# An antibody Fv against a Serratia ribonuclease domain

The surface this antibody Fv covers on a ribonuclease domain-containing protein from Serratia consists mostly of loops, with a few strand residues among them. It offers exposed backbone, several arginines and glutamates, and small nonpolar patches.

Target sequence: MPPKEMKELHKTVDNIKLNRPAYARDGIEFENSYRISPNSQRLDTGSGPYREWTVKTPGVGNRGTRRIVVDKATGKAYYSHDHYDSFIEIDLSGWK

Starting Fv: VH: QVQLQESGPGLVKPSETLSLTCTVSGFSISDYHLHWVRQAPGKGLEWLGVIRNGIFTGYNTPFTSRLTISVDTSKNQFSLKLSSVTAADTAVYYCARATSDGFGHWGQGTLVTVSS VL: EIVLTQSPDFQSVTPKEKVTITCRASQSVDYELHWYQQKPDQSPKLLIKHISQLASGIPSRFSGSGSGTDFTLTINSLEAEDAATYYCQQVISDPVTFGQGTKLEIK

This is the structural model for those sequences.
Amino acid sequence: MPPKEMKELHKTVDNIKLNRPAYARDGIEFENSYRISPNSQRLDTGSGPYREWTVKTPGVGNRGTRRIVVDKATGKAYYSHDHYDSFIEIDLSGWK
Amino acid sequence: QVQLQESGPGLVKPSETLSLTCTVSGFSISDYHLHWVRQAPGKGLEWLGVIRNGIFTGYNTPFTSRLTISVDTSKNQFSLKLSSVTAADTAVYYCARATSDGFGHWGQGTLVTVSS
Amino acid sequence: EIVLTQSPDFQSVTPKEKVTITCRASQSVDYELHWYQQKPDQSPKLLIKHISQLASGIPSRFSGSGSGTDFTLTINSLEAEDAATYYCQQVISDPVTFGQGTKLEIK
């Protein structure tokens, strides 16, 4: 991951830990039924509720497509660079 | 069952404060983004503001000096106060609950008329 | 502020006809574009979410498409119950904004 993108990811992780929204819609409940395409990955339907947080895309003036989604019940976090089409589990505790 | 219901006086005198309450059931106001939207007779929808997770407010620019959104978590209610009203503030007022999928649940709306 | 401009403002339509309503944004709204249906004396109802996904209980004759700044709501075979006002909405940035509305009525 490029350094500028990694810096933005770290800022969002900090915002999540501090419950500090940077964008108007940060911390909103994420409906795990959203699909950008028929084959979009889904998070575990038996888990949640989920909260979404914006990861700034460098050089883009709006929210862009990058998100972290946090499972409120378990604390597990997932990163999507493609507006919820795919997710990679990330470890919020490891970002110190 | 998710429900939202607006309540308050239907008639307000010019220069006074319009005050409305949205009572919600089936969810906690601290878990969602909750919005106020209004619609003047024969006109379109106008966003007024939001309270996010029971704490963080945001207001549409024309209303920042007159609008207050607040919450009473013990009653599962959030409220709107709009000061210094004029006839231009006559509208149906809606409360709505938002998720990542948009405004999926709306109250019935309540008409507020501003008239002497 | 992101301005949403709908076209047309109103349209008189015949049942079974294909109806197309457009929404143009003054800047990109990515995937945060939703459509609402409002019948007289009723609250708005979420119709299409994220450009193209039908909300729960919405008939398949409704569809949405578009990207970036240009969006379309289509009713493939109009039914009488579809007479209503339709609004697009963006939620990518504050203030949340709606299009001015498109009223459909039956001929």

All structures and binding outcomes described here come from computation, and none has been measured. Numbering is sequential along each chain. Binder residues are marked heavy or light, and unmarked residues belong to the target. Each variant is made from, and compared with, the parent sequence, meaning the best design so far.

## Heavy Arg52Lys

In CDR-H2, heavy Arg52 rests against Ala24 and hydrogen-bonds to its backbone. Lysine leaves predicted affinity about the same, so the parent sequence stands. The packing survives without the hydrogen bond, which suggests that this bond contributes little here.

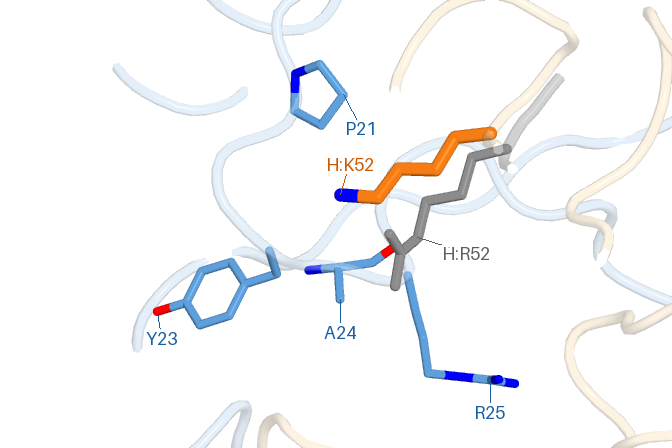
Heavy Arg52Lys, with the old side chain gray, the new one orange, and target Pro21, Tyr23, Ala24 and Arg25 blue. In every panel, a dashed line is a polar contact in that particular model; the text follows the consensus of the predictions, so the two can differ.

## Light Asp30Glu

Light Asp30, in CDR-L1, only grazes Asn62 and Gly64. With glutamate, predicted affinity increases, and the mutation is kept. The new side chain lies against Gly64 and Thr65, while the backbone of light Val91 gains a hydrogen bond to Arg63. Since the charge is unchanged, longer reach is the likely benefit.

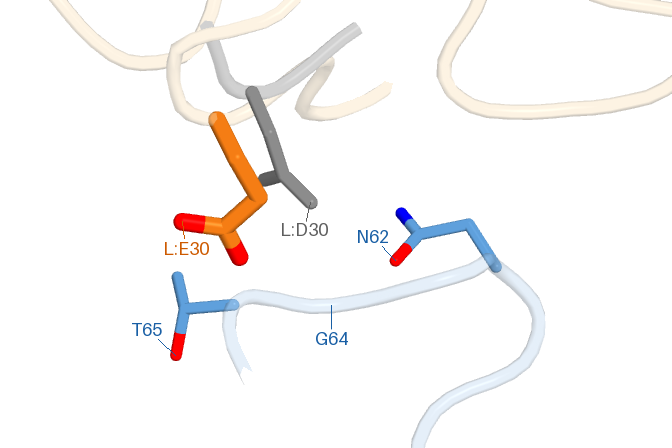
Light Asp30Glu beside target Asn62, Gly64 and Thr65.

## Heavy His33Val

The ring of heavy His33, in CDR-H1, contacts Arg25 and Ile28. Valine is expected to hurt binding and is not adopted. No reliable pose emerges, but a short, nonpolar side chain plausibly cannot replace a polar ring against this stretch.

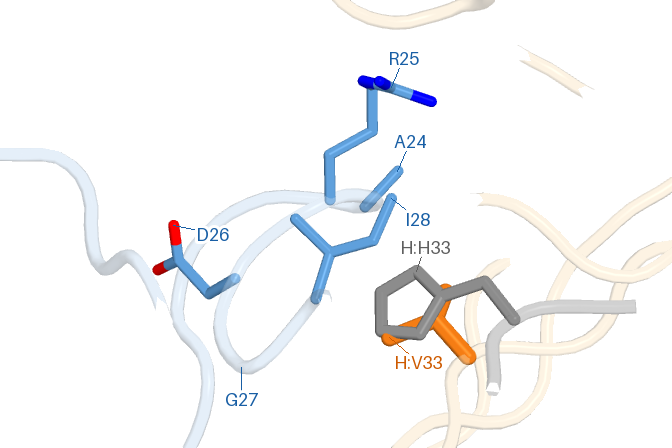
Heavy His33Val with target residues Ala24 through Ile28.

## Heavy Ser100Asn

In CDR-H3, heavy Ser100 pairs backbone to backbone with Glu29, touches Phe30 and hydrogen-bonds to the Glu31 backbone. Asparagine increases predicted affinity and enters the parent sequence. Its own contacts are the same and do not explain the gain. Shifts elsewhere may contribute: heavy His33 bonds to the Ala24 backbone, and heavy Ile55 meets Pro21.

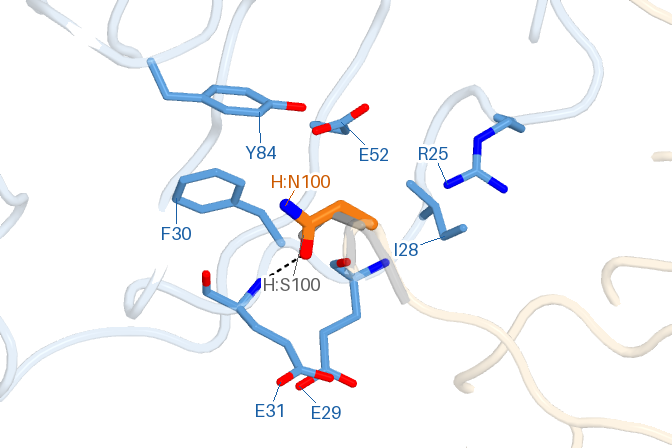
Heavy Ser100Asn near target Glu29, Phe30 and Glu31.

## Heavy His33Tyr/light Gln53Thr

Heavy His33 now bonds to the backbones of Ala24 and Asp26 and contacts Arg25, Gly27 and Ile28. Light Gln53, in CDR-L2, skims Ser33, Tyr34 and Arg35. Predicted affinity hardly moves when both are replaced, and neither mutation is kept. Tyrosine preserves the Asp26 bond, while threonine remains peripheral. A new bond from light Lys49 to Ser33 may offset contacts lost at Pro21 and Asn62.

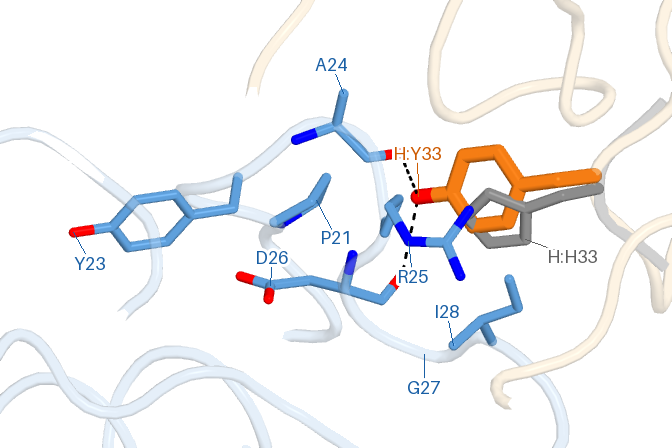
Heavy His33Tyr beside target Arg25, Asp26 and Ile28.

## Heavy Ile55Val

Heavy Ile55, in CDR-H2, leans on Asn19 and Pro21. Shortening it to valine decreases predicted affinity, so isoleucine stays. Valine makes no lasting contact with the target, suggesting that the extra carbon is needed to reach this patch.

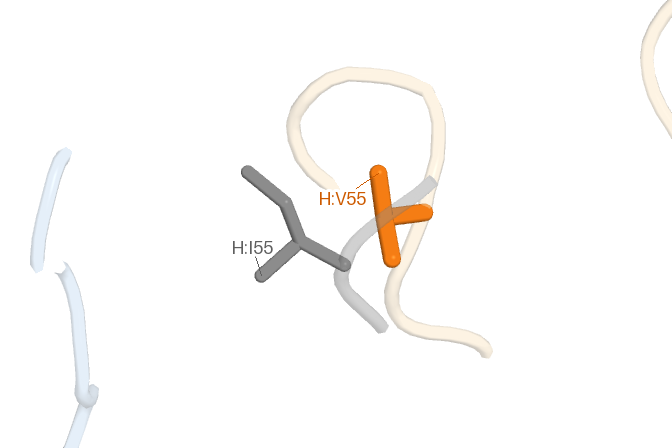
Heavy Ile55Val, with the old binder overlaid on the new pose and no target residue near enough to draw.

## Heavy Asp31Asn/heavy Phe56Leu

The backbone of heavy Asp31, in CDR-H1, hydrogen-bonds to Arg51, and heavy Phe56, in CDR-H2, covers Pro21 and Ala24. Together these mutations are expected to hurt greatly, and both are dropped. The complex cannot be modelled with confidence. Either removing a negative charge near Arg51 or taking an aromatic face from the proline could be responsible.

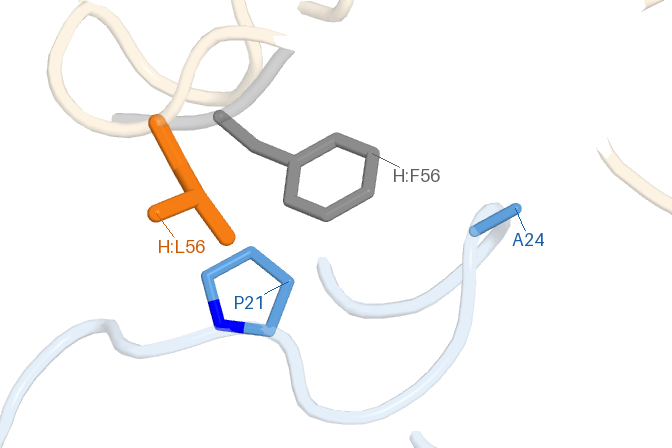
Heavy Phe56Leu with target Pro21 and Ala24.

## Heavy Gly58Tyr/light Val91Thr

Heavy Gly58, in CDR-H2, has no persistent target contact. Light Val91, in CDR-L3, touches Arg25 and bonds through its backbone to Arg63. The pair is expected to help, and both mutations carry forward. Tyrosine reaches Ala24, threonine keeps the valine's contacts, and heavy Arg52 gains contacts with Pro21 and the Tyr23 backbone. Added packing and a more polar neighbour for the arginines are both plausible causes.

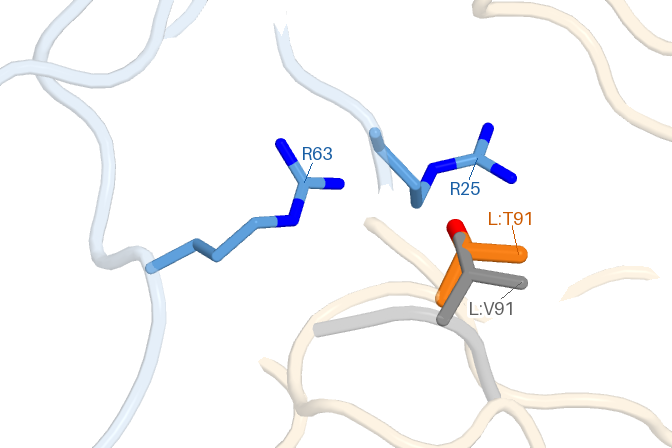
Light Val91Thr near target Arg25 and Arg63.

## Heavy Asn100Val/light Thr91Val

Heavy Asn100 lies along Glu29, Phe30 and Glu31, while light Thr91 contacts Arg25 and Arg63. With valine at both positions, predicted affinity decreases sharply, and the parent sequence is retained. Heavy Val100 adds packing against Glu52 and Tyr84 but loses the bond to the Glu31 backbone, and heavy Thr99 loses its bond to Arg25. Poorer polar pairing may be the cost, although the light-chain reversion could contribute despite its unchanged contacts.

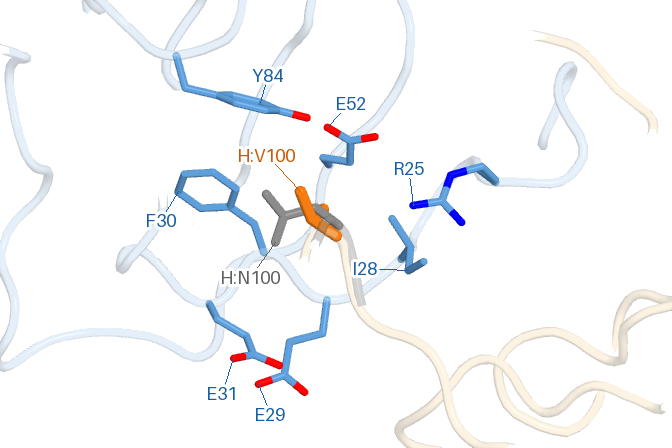
Heavy Asn100Val among target Glu29, Phe30, Glu31, Glu52 and Tyr84.

## Light Ile92Tyr

Light Ile92, in CDR-L3, sits against Asn62, Arg63 and Gly64 and shares a backbone hydrogen bond with Arg63. Tyrosine brings a large decrease in predicted affinity and is discarded. The pose is uncertain, but the ring may be too bulky where the two backbones approach.

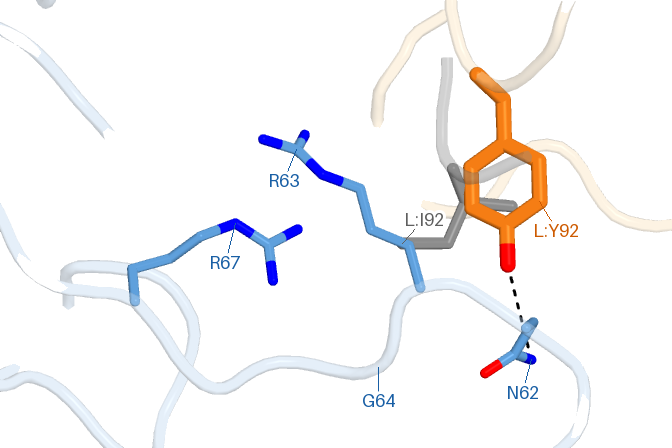
Light Ile92Tyr with target Asn62, Arg63, Gly64 and Arg67.

## Heavy His33Gln/heavy Arg52Ile

Heavy His33 contacts the stretch from Arg25 to Ile28, and heavy Arg52 touches Pro21 and bonds to the Tyr23 and Ala24 backbones. This variant is expected to bind about as well as the parent sequence, which stays in place. Glutamine bonds to the backbones of Ala24, Arg25 and Asp26, isoleucine covers Pro21 and Ala24, and heavy Tyr58 bonds to the Pro21 backbone. One set of hydrogen bonds appears to substitute for another.

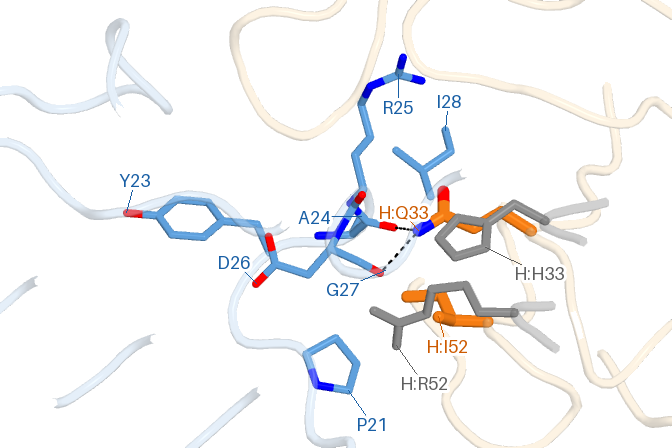
Heavy His33Gln/heavy Arg52Ile near target Pro21 and Tyr23 through Ile28.

## Light Ile92Met

Methionine replaces light Ile92 against the loop from Asn62 to Gly64. It is expected to hurt substantially and is not kept. Packing with Asn62 and Arg63 remains, but the Gly64 contact and the backbone bond to Arg63 disappear. Hydrophobicity alone seems insufficient, and isoleucine's branched shape may hold the backbones in register.

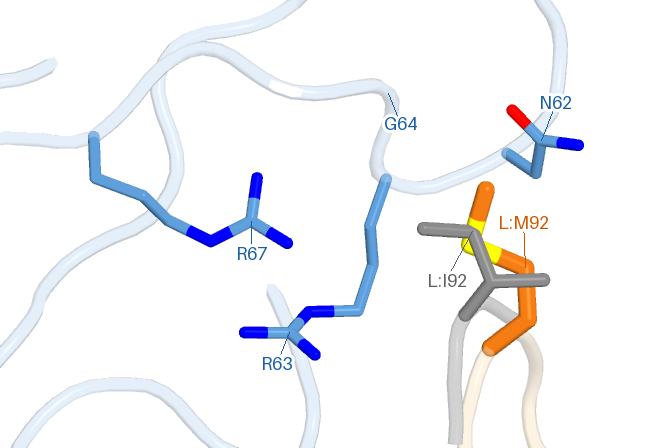
Light Ile92Met beside target Asn62, Arg63, Gly64 and Arg67.

## Light Ile92Gln

Glutamine puts a polar amide where light Ile92 meets Asn62, Arg63 and Gly64. Predicted affinity falls steeply, so isoleucine remains. There is no dependable pose to inspect, but glutamine probably lacks both the shape and the nonpolar surface this site favors.

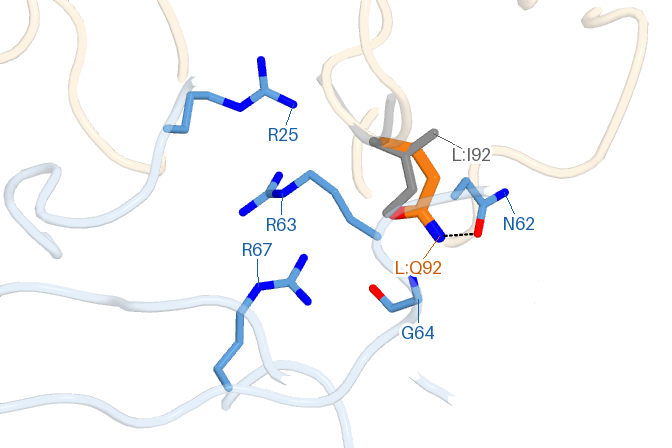
Light Ile92Gln near target Arg25, Asn62, Arg63 and Gly64.

## Heavy His33Tyr

Here tyrosine is the sole mutation, replacing a heavy His33 that bonds to the Asp26 and Ile28 backbones and contacts Arg25 and Gly27. Predicted affinity decreases, and histidine is retained. Tyrosine bonds to the Ala24 and Asp26 backbones, while heavy Arg52 loses its bonds to Tyr23 and Ala24 and approaches the like-charged Arg51. The larger ring may disturb this network. Its earlier, neutral showing involved a different parent sequence and a second mutation.

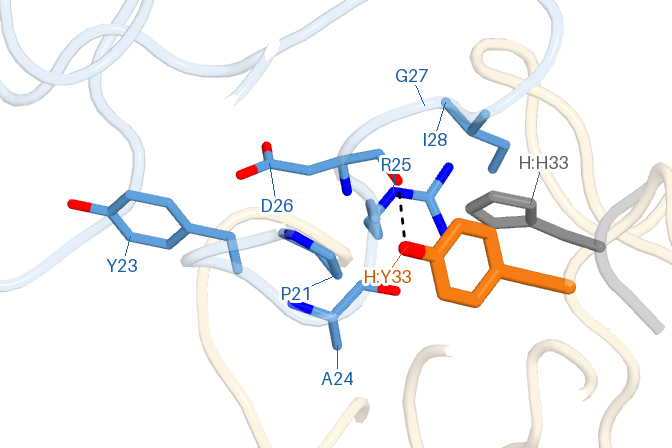
Heavy His33Tyr with target Pro21 and Tyr23 through Ile28.

## Heavy Asp31Glu/light Glu32Asp

Heavy Asp31 bonds through its backbone to Arg51. Light Glu32, in CDR-L1, forms salt bridges with Arg63 and Arg67 and a hydrogen bond with His83. Swapping the two acids is expected to hurt severely, and the variant is set aside. No trustworthy pose results. Both charges are conserved, so length probably matters: light Asp32 may fall short of the arginines, though the two effects cannot be separated.

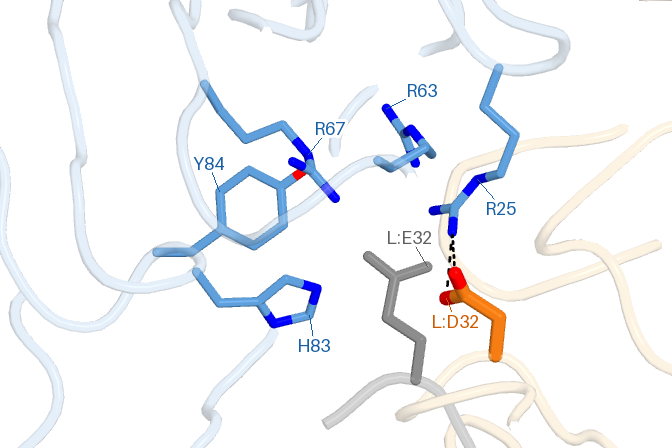
Light Glu32Asp among target Arg63, Arg67 and His83.

## Heavy Asn53Ala/light Glu30Tyr

Heavy Asn53, in CDR-H2, just brushes Arg51, and light Glu30 rests on Thr65. Predicted affinity increases with these mutations, and the variant becomes the parent sequence. Alanine has no stable target contact, whereas tyrosine spans Gly64 and Thr65. A flat ring may suit the exposed surface at glycine, but heavy His33 and heavy Arg52 also change partners, so neither mutation can take sole credit.

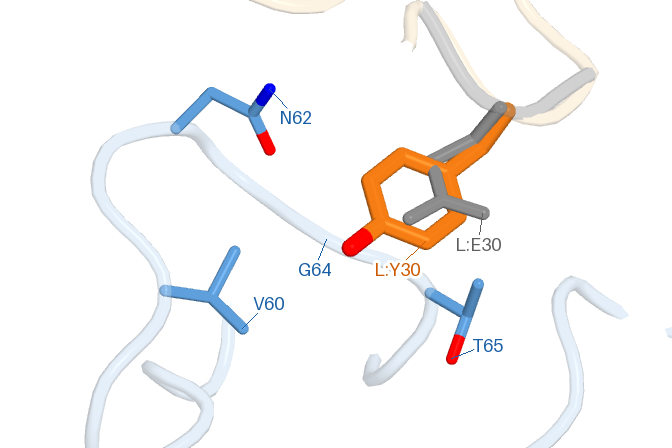
Light Glu30Tyr beside target Val60, Asn62, Gly64 and Thr65.

## Heavy Ala98Leu

Heavy Ala98, in CDR-H3, makes only glancing contact with Ile28. Leucine is expected to hurt, so alanine is kept. The larger side chain does settle against Ile28, and the contacts do not explain the loss. Crowding within the binder's loop is one possibility.

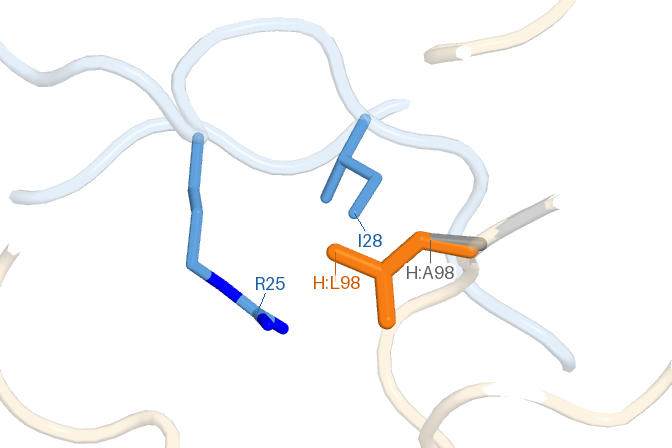
Heavy Ala98Leu near target Arg25 and Ile28.

## Heavy Thr99Tyr/light Ile92Val

Heavy Thr99, in CDR-H3, touches Glu29 and hydrogen-bonds to Glu31 and, through its backbone, to Arg25. Light Ile92 lies along Asn62, Arg63 and Gly64. Replacing both greatly decreases predicted affinity, and neither mutation is adopted. The binding geometry is unresolved. Tyrosine may overfill the threonine's site, valine may underfill the isoleucine's, or both.

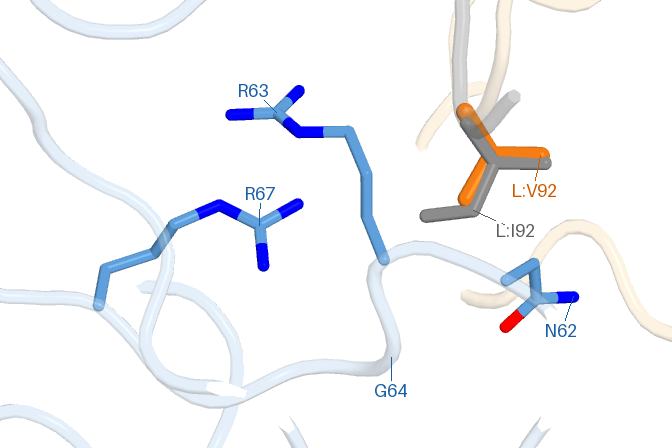
Light Ile92Val with target Asn62, Arg63, Gly64 and Arg67.

## The resulting Fv and what the target favors

The best design carries heavy Asn53Ala/Gly58Tyr/Ser100Asn and light Asp30Tyr/Val91Thr. Its predicted affinity is far higher than that of the starting Fv, and its interface is modelled with confidence.

Final Fv: VH: QVQLQESGPGLVKPSETLSLTCTVSGFSISDYHLHWVRQAPGKGLEWLGVIRAGIFTYYNTPFTSRLTISVDTSKNQFSLKLSSVTAADTAVYYCARATNDGFGHWGQGTLVTVSS VL: EIVLTQSPDFQSVTPKEKVTITCRASQSVYYELHWYQQKPDQSPKLLIKHISQLASGIPSRFSGSGSGTDFTLTINSLEAEDAATYYCQQTISDPVTFGQGTKLEIK

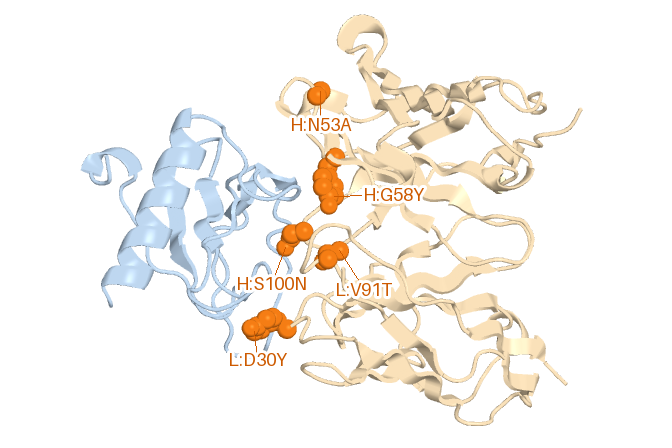
The final complex, with the target pale blue, the binder pale orange and the side chains that differ from the start as orange spheres.

The predictions favor a heavy chain that hydrogen-bonds to the target backbone from Ala24 to Glu31, using compact polar residues: heavy His33, heavy Thr99 and heavy Asn100. Over Pro21 and Ala24, they favor nonpolar and aromatic cover from heavy Ile55, heavy Phe56 and heavy Tyr58. Heavy position 52 is more tolerant, accepting lysine, or isoleucine alongside heavy Gln33.

In the light chain, the clearest preference is for isoleucine at position 92, fitted against the loop around Arg63. The favored design also has light Glu32 reaching Arg63 and Arg67, light Thr91 beside Arg25, and a side chain at light position 30 long enough to cover Gly64 and Thr65. Support for heavy positions 56, 58 and 99 and light positions 32 and 91 comes only from paired mutations.

The predictions argue against reshaping light Ile92, shortening heavy Ile55, enlarging heavy Ala98 or putting valine where polar residues meet the target backbone. They also caution against assuming that an acid of a different length, or an added contact, will preserve binding.